# Side-chain changes in a minibinder against a phage head-tail connector protein

The target was a phage head-tail connector protein from Peptoniphilus, possibly a single domain of it.

Target sequence: MDQVLKLVKNQLGITINNRDDYILAIIKGTLKELEKIQGIKLNVDNPDHLLFIVDLVAWRYESKGEDKAMPERLYWRLRNLMVGGKDGHI

Starting minibinder, 67 residues: GRRERMAYYLQQFIENSQIAVKMARRYIRALAGDEAAAELREKLRRVIERFKRYVRIYEALLARLAQ

This is the structural model for those sequences.
Amino acid sequence: MDQVLKLVKNQLGITINNRDDYILAIIKGTLKELEKIQGIKLNVDNPDHLLFIVDLVAWRYESKGEDKAMPERLYWRLRNLMVGGKDGHI
Amino acid sequence: GRRERMAYYLQQFIENSQIAVKMARRYIRALAGDEAAAELREKLRRVIERFKRYVRIYEALLARLAQ
Repeated sequence: MDQVLKLVKNQLGITINNRDDYILAIIKGTLKELEKIQGIKLNVDNPDHLLFIVDLVAWRYESKGEDKAMPERLYWRLRNLMVGGKDGHI
Repeated sequence: GRRERMAYYLQQFIENSQIAVKMARRYIRALAGDEAAAELREKLRRVIERFKRYVRIYEALLARLAQ
């Protein structure tokens, strides 16, 4: 989880620690939502999953809780993970 | 038609793979000097090389489809 937080902060350009608890809550909430609501279990030790998780969490942070549709780029990356054909080596 | 849809899907996969390579390189740099992340950096390097190979394969397929 610490590496995920570091990468999310890097993507957002955040260099201080005052938002760490908030970002951690977004990370945990995002993973729980994918598992419980969409039936998608992602593993942060899988680097393909990690790339997607960081990008999705950063997008949610910038969305500030608004109910926005996921950007097309993120939908394509999720589809690629779910069909398994391109990251089946991991 | 079907050819055009297949070409569009291949193009999207190639573009997304190239973006993933760029982001993985960025994350390796962000984790530089972090001893706890050494294994993750190596895994990310392997992902980069894998996606670069897939891009070459799918670019060749796309070129064949365009014949």

The site was mostly helical. It included a hydrophobic patch formed by target L7, P47, L50, L51 and V54, together with polar residues such as K6, N10, Q11, D45 and D48, a stretch from E72 to N80, and a loop carrying H89. The binder engaged it with two helices and their connecting loop. All structures were computed, and the effects on binding were predicted from those models rather than measured.

## 1. R to I at position 26 and A to R at position 37

Together, these mutations were predicted to weaken binding relative to the starting design, the first incumbent. Binder R26 in helix 1 had hydrogen-bonded to target N10, including its backbone, while A37 in the loop had rested against target Q3. The variant could not be placed reliably on the target. Losing the hydrogen bonds was a plausible cost, but neither mutation was tested alone.

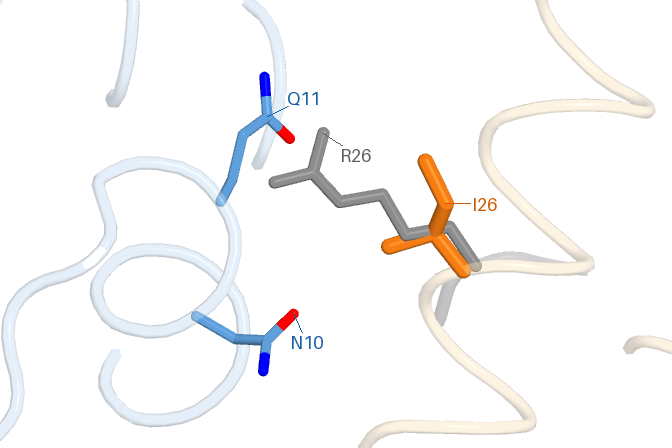
R to I at position 26 near target N10 and Q11, with the old side chain gray, the new one orange and target residues blue. Dashes in these pictures mark polar contacts in a single prediction; the text counts only contacts that most of the models share.

## 2. R to S at position 50

This helix 2 mutation was predicted to weaken binding. R50 had formed a salt bridge with target D48 and lain against target H89. No dependable model of the new complex emerged, but serine, short and uncharged, probably could not replace either interaction.

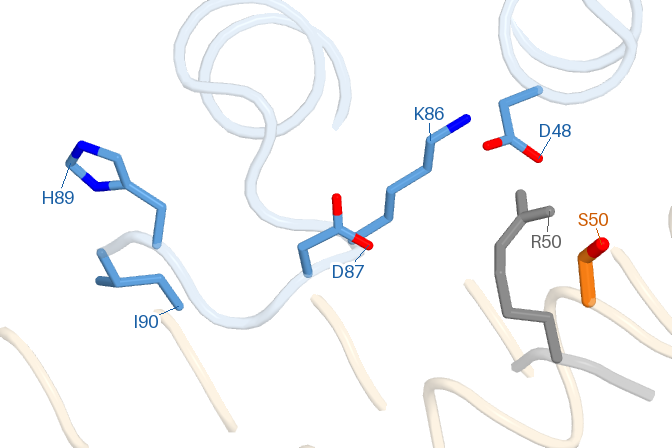
R to S at position 50, with target D48, K86, D87, H89 and I90.

## 3. Y to D at position 54

Aspartate here left predicted binding about the same, and the incumbent stayed. Y54 in helix 2 had hydrogen-bonded to and leaned on target H89, whereas D54 made no lasting contact. Those tyrosine contacts apparently contributed little.

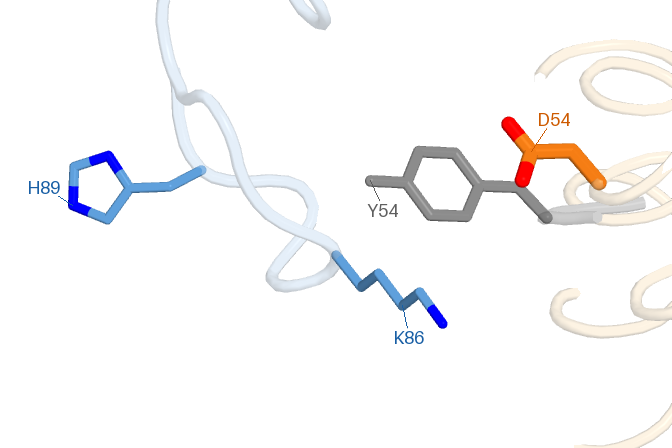
Y to D at position 54, with target K86 and H89.

## 4. Y to L at position 9

Predicted binding was essentially unchanged by leucine, which was not kept. Both side chains packed against target W76 from helix 1, suggesting that a nonpolar surface sufficed without an aromatic ring.

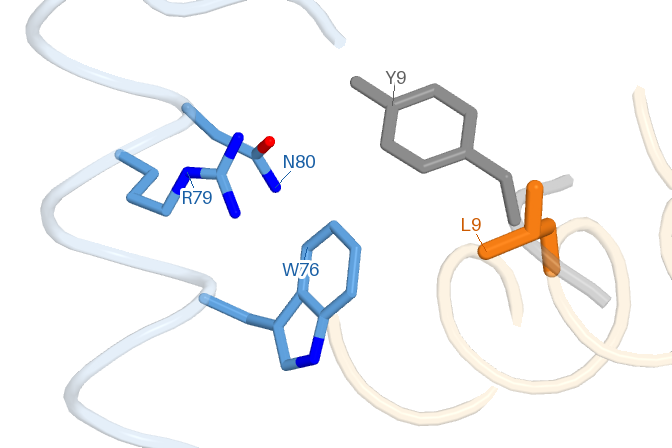
Y to L at position 9, with target W76, R79 and N80.

## 5. I to Y at position 19

Tyrosine was predicted to strengthen binding, and this variant became the incumbent. I19 in helix 1 had only packed against target R73. Y19 kept that contact and added a hydrogen bond to the same residue. A ring tipped with a hydroxyl probably suited this polar region better than a pure hydrocarbon.

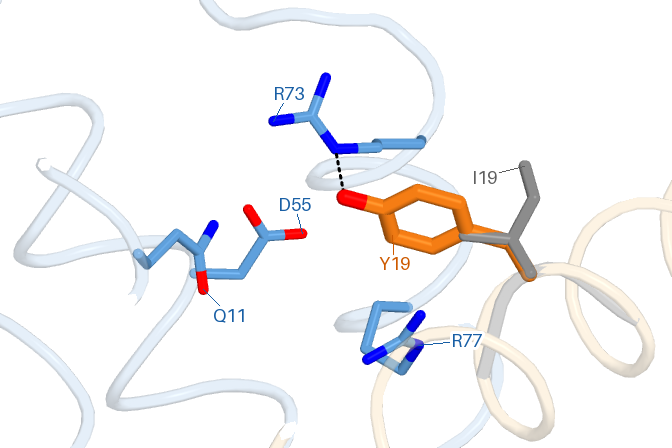
I to Y at position 19, with target Q11, D55, R73 and R77.

## 6. Y to K at position 19

Lysine at the same position was predicted to weaken binding greatly. K19 lost the hydrogen bond and only grazed target R73, although binder M23 gained a contact with target D55. Removing the ring and bringing a positive charge near an arginine may both have hurt.

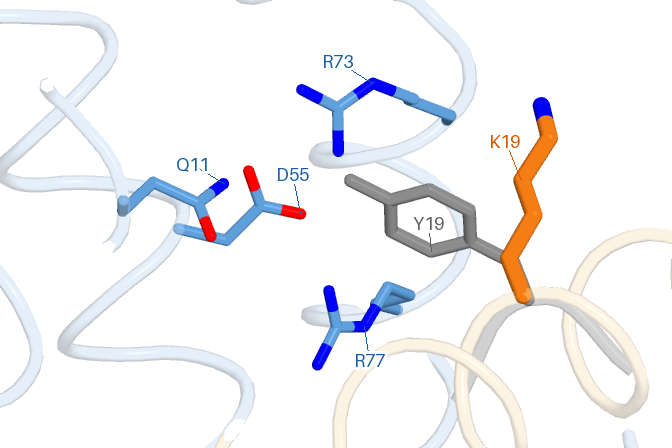
Y to K at position 19, with target Q11, D55, R73 and R77.

## 7. M to L at position 6

This mutation made no appreciable difference to predicted binding and was not carried forward. Neither side chain engaged the target consistently from this helix 1 position. Binder A37 lost its packing against target Q3 at no evident cost.

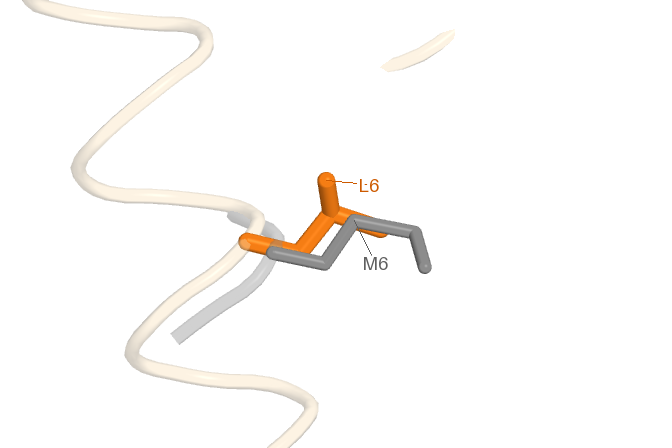
M to L at position 6, with no target residue close enough to draw.

## 8. K to N at position 43

Asparagine was predicted to weaken binding sharply. K43 in helix 2 had hydrogen-bonded to the backbone of target D45 and packed against target P47, and N43 kept only the packing. It was probably too short to reach that backbone. Elsewhere, binder N16 gained contact with target R77, and binder A37 lost contact with target Q3.

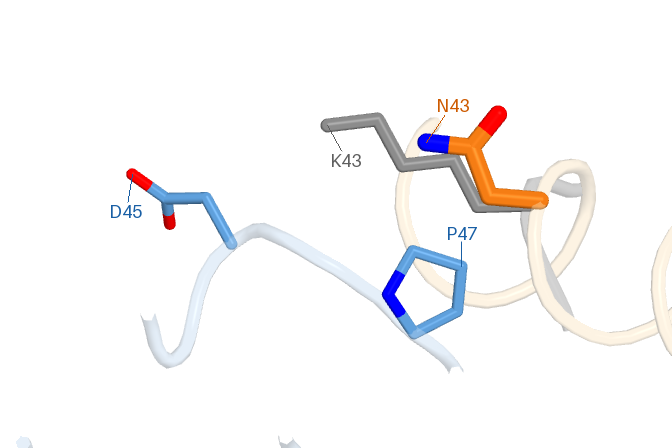
K to N at position 43, with target D45 and P47.

## 9. A to M at position 24

The larger side chain was predicted to weaken binding. A24 in helix 1 had only brushed target L51. M24 packed against it, but binder L44 lost its own contact with that leucine, so methionine may have crowded a neighbor out of place.

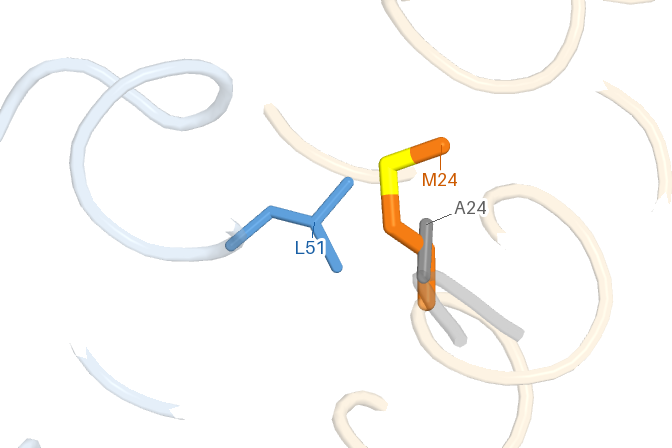
A to M at position 24, with target L51.

## 10. V to M at position 47

Methionine at this helix 2 position was predicted to strengthen binding and joined Y19 in the incumbent. V47 had touched only target P47, while M47 spread across target P47, D48 and L51. Its longer, flexible chain probably filled the space better. Binder Y19 also gained a hydrogen bond to target D55, and binder M23 and Y27 met target L51 and L50, respectively. The contacts of binder A36 with target Q3 and binder L44 with target L51 disappeared.

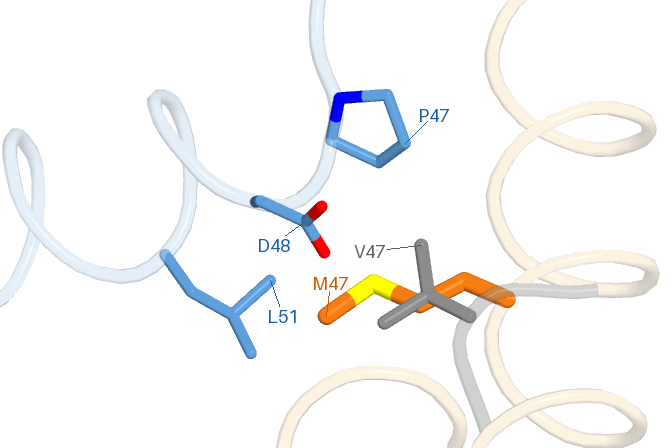
V to M at position 47, with target P47, D48 and L51.

## 11. D to H at position 34

This loop mutation was predicted to weaken binding by a wide margin. D34 had formed a salt bridge with target K6. H34 still touched and hydrogen-bonded to that lysine, which suggested that the negative charge was what mattered. Binder M23, Y27 and L31 also lost packing against target L51, L50 and Q3, respectively, while binder Q12 gained it against target W76.

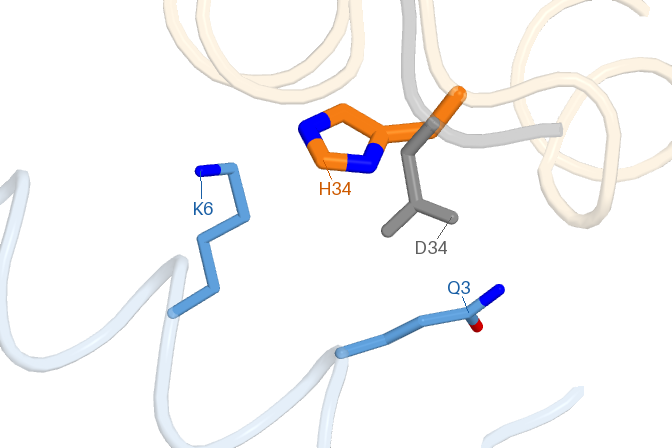
D to H at position 34, with target Q3 and K6.

## 12. L to V at position 44

Shortening this helix 2 side chain was predicted to weaken binding. L44 had rested on target P47, which V44 scarcely reached, probably leaving the hydrophobic patch less well covered. Binder M23 and Y27 lost some packing on that patch too, and Y19 lost its bond to target D55. Gains elsewhere, including hydrogen bonds from binder N16 to target R73 and R77, did not appear to compensate.

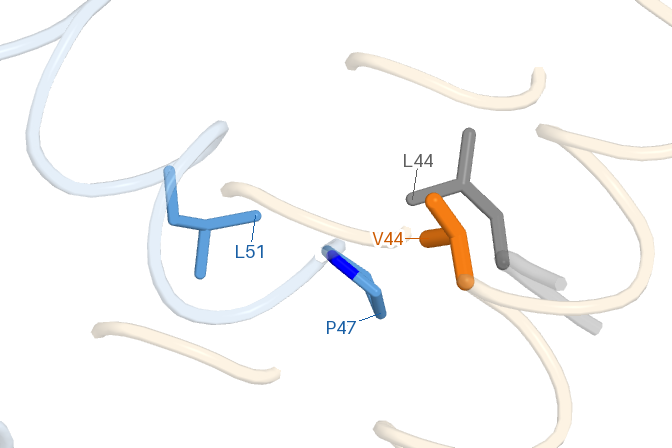
L to V at position 44, with target P47 and L51.

## 13. A to S at position 37

With serine in the loop, predicted binding stayed level and the incumbent was retained. S37 packed against target Q3, which A37 had only skimmed, and the backbone of binder A36 regained its hydrogen bond to that glutamine. Extra contact there seemed to be worth little.

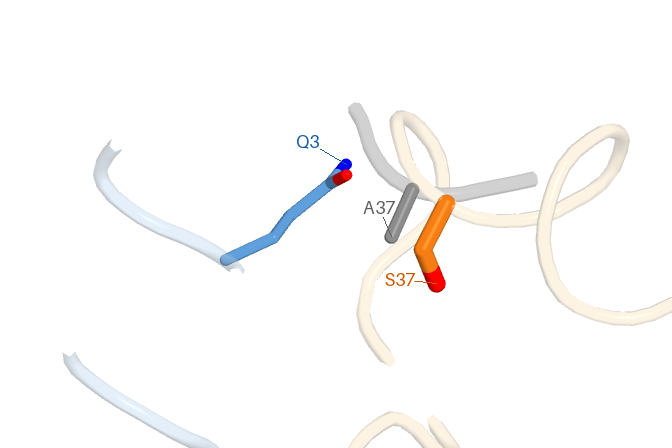
A to S at position 37, with target Q3.

## 14. Q to E at position 11

Glutamate was predicted to leave binding much as it was and was not adopted. Neither binder Q11 nor E11 held a contact with the target, so the new charge on helix 1 apparently had no partner there. The bond from binder A36 to target Q3 again returned without evident benefit.

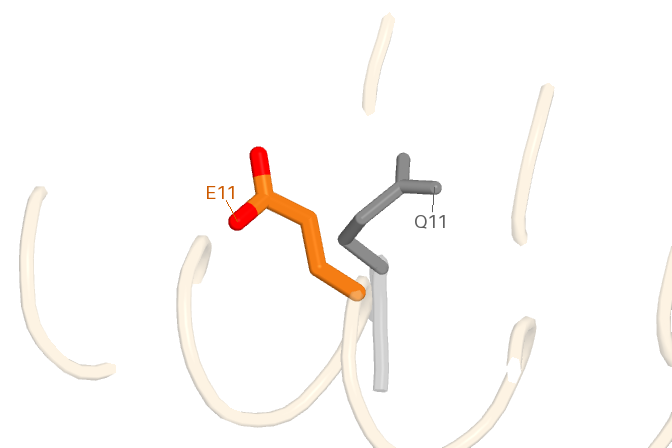
Q to E at binder position 11, with no target residue near enough to show.

## 15. Y to E at position 19 and L to F at position 31

This pair of helix 1 mutations was predicted to weaken binding severely. In the incumbent, Y19 had packed against and hydrogen-bonded to target D55, and L31 had touched target Q3 and L7. The variant's placement was too uncertain to assign contacts. Glutamate may have repelled target D55, or phenylalanine may have been too bulky, but their effects could not be separated.

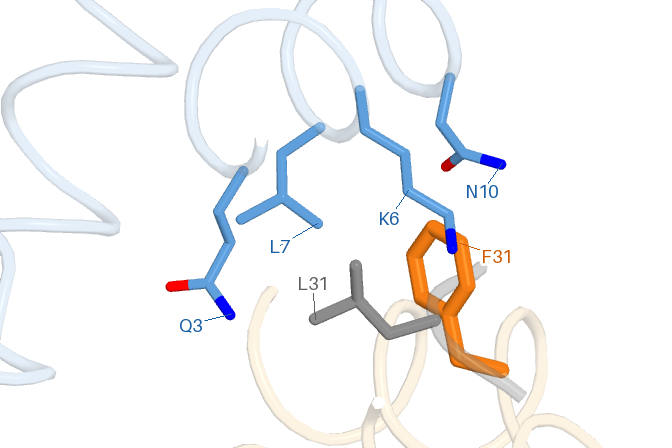
L to F at position 31, with target Q3, K6, L7 and N10.

## 16. F to Q at position 13

Glutamine was predicted to strengthen binding and was carried into the incumbent. F13 in helix 1 had made no persistent contact, whereas Q13 hydrogen-bonded to target N80, a pairing of amides that plausibly explained the gain. Binder Q12, M23 and A36 also picked up contacts with target W76, Q11 and Q3, respectively, while binder Y27 left target L50.

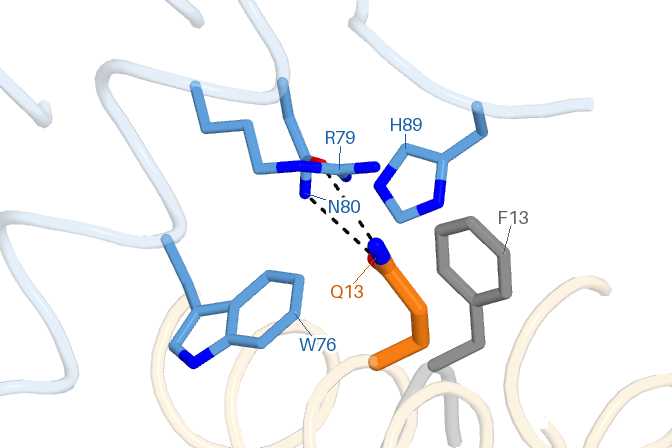
F to Q at position 13, with target W76, R79, N80 and H89.

## 17. A to I at position 20

Isoleucine here was predicted to weaken binding. A20 in helix 1 had lightly touched target L51 and R77. I20 packed against that leucine and binder N16 reached target R77, but binder L44 and R50 lost contact with target P47 and D87, respectively. As at position 24, added bulk may have displaced helix 2.

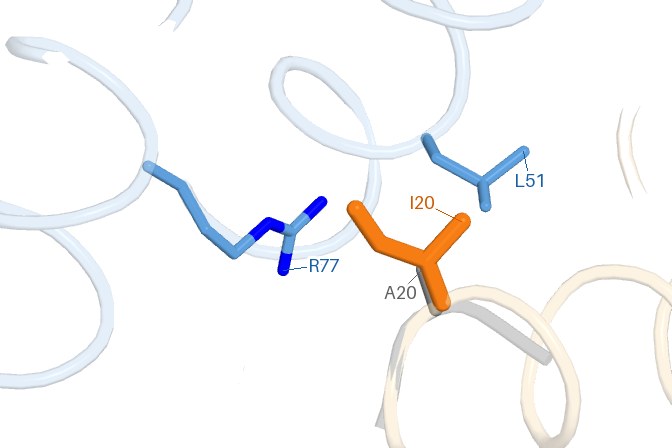
A to I at position 20, with target L51 and R77.

## 18. Q to K at position 12 and L to F at position 44

In combination, these mutations were predicted to strengthen binding, and both entered the incumbent. K12 in helix 1 kept the glutamine's contact with target W76 and added packing and a salt bridge with target E72. F44 reached target L7 and L50 as well as P47, where leucine had sat. Binder Y19 lost its contacts with target D55. Charge pairing and broader hydrophobic coverage were both plausible contributors, though neither was isolated.

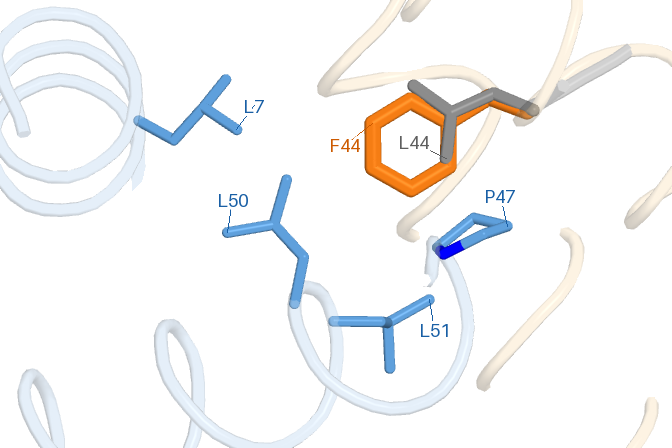
L to F at position 44, with target L7, P47, L50 and L51.

## The final design and what the target favored

Variant 18 was the best overall, with far stronger predicted binding than the start and a confidently modelled interface. It carried K12, Q13, Y19, F44 and M47.

Final sequence: GRRERMAYYLQKQIENSQYAVKMARRYIRALAGDEAAAELREKFRRMIERFKRYVRIYEALLARLAQ

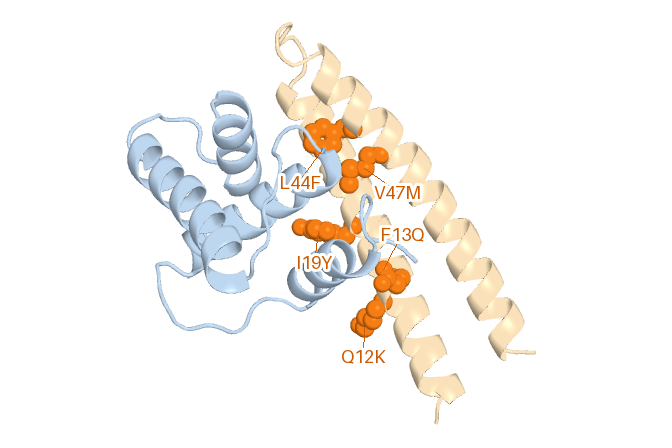
The final complex, with the target pale blue, the binder pale orange and side chains that differ from the start as orange spheres.

The predictions favored generous nonpolar side chains over the target's hydrophobic patch. Binder Y27, F44 and M47 covered much of it, and valine did worse than a longer side chain at both 44 and 47. Beside target L51, however, binder positions 20 and 24 did better as alanine than with the bulkier residues tried.

Around that patch, the models favored polar groups of matching charge and reach: an acid at binder position 34 for target K6, lysine at 43 for the backbone of target D45, arginine at 50 for target D48, tyrosine at 19 near target R73 and D55, and glutamine at 13 for target N80. Support for binder K12 opposite target E72, R26 opposite target N10, and phenylalanine in particular at 44 came only from paired mutations. The single substitutions at binder positions 6, 9, 11, 37 and 54 mattered little. On these predictions, the changes to avoid were lysine at 19, loss of the charge at 34, shorter side chains at 43, 44 or 50, and added bulk at 20 or 24.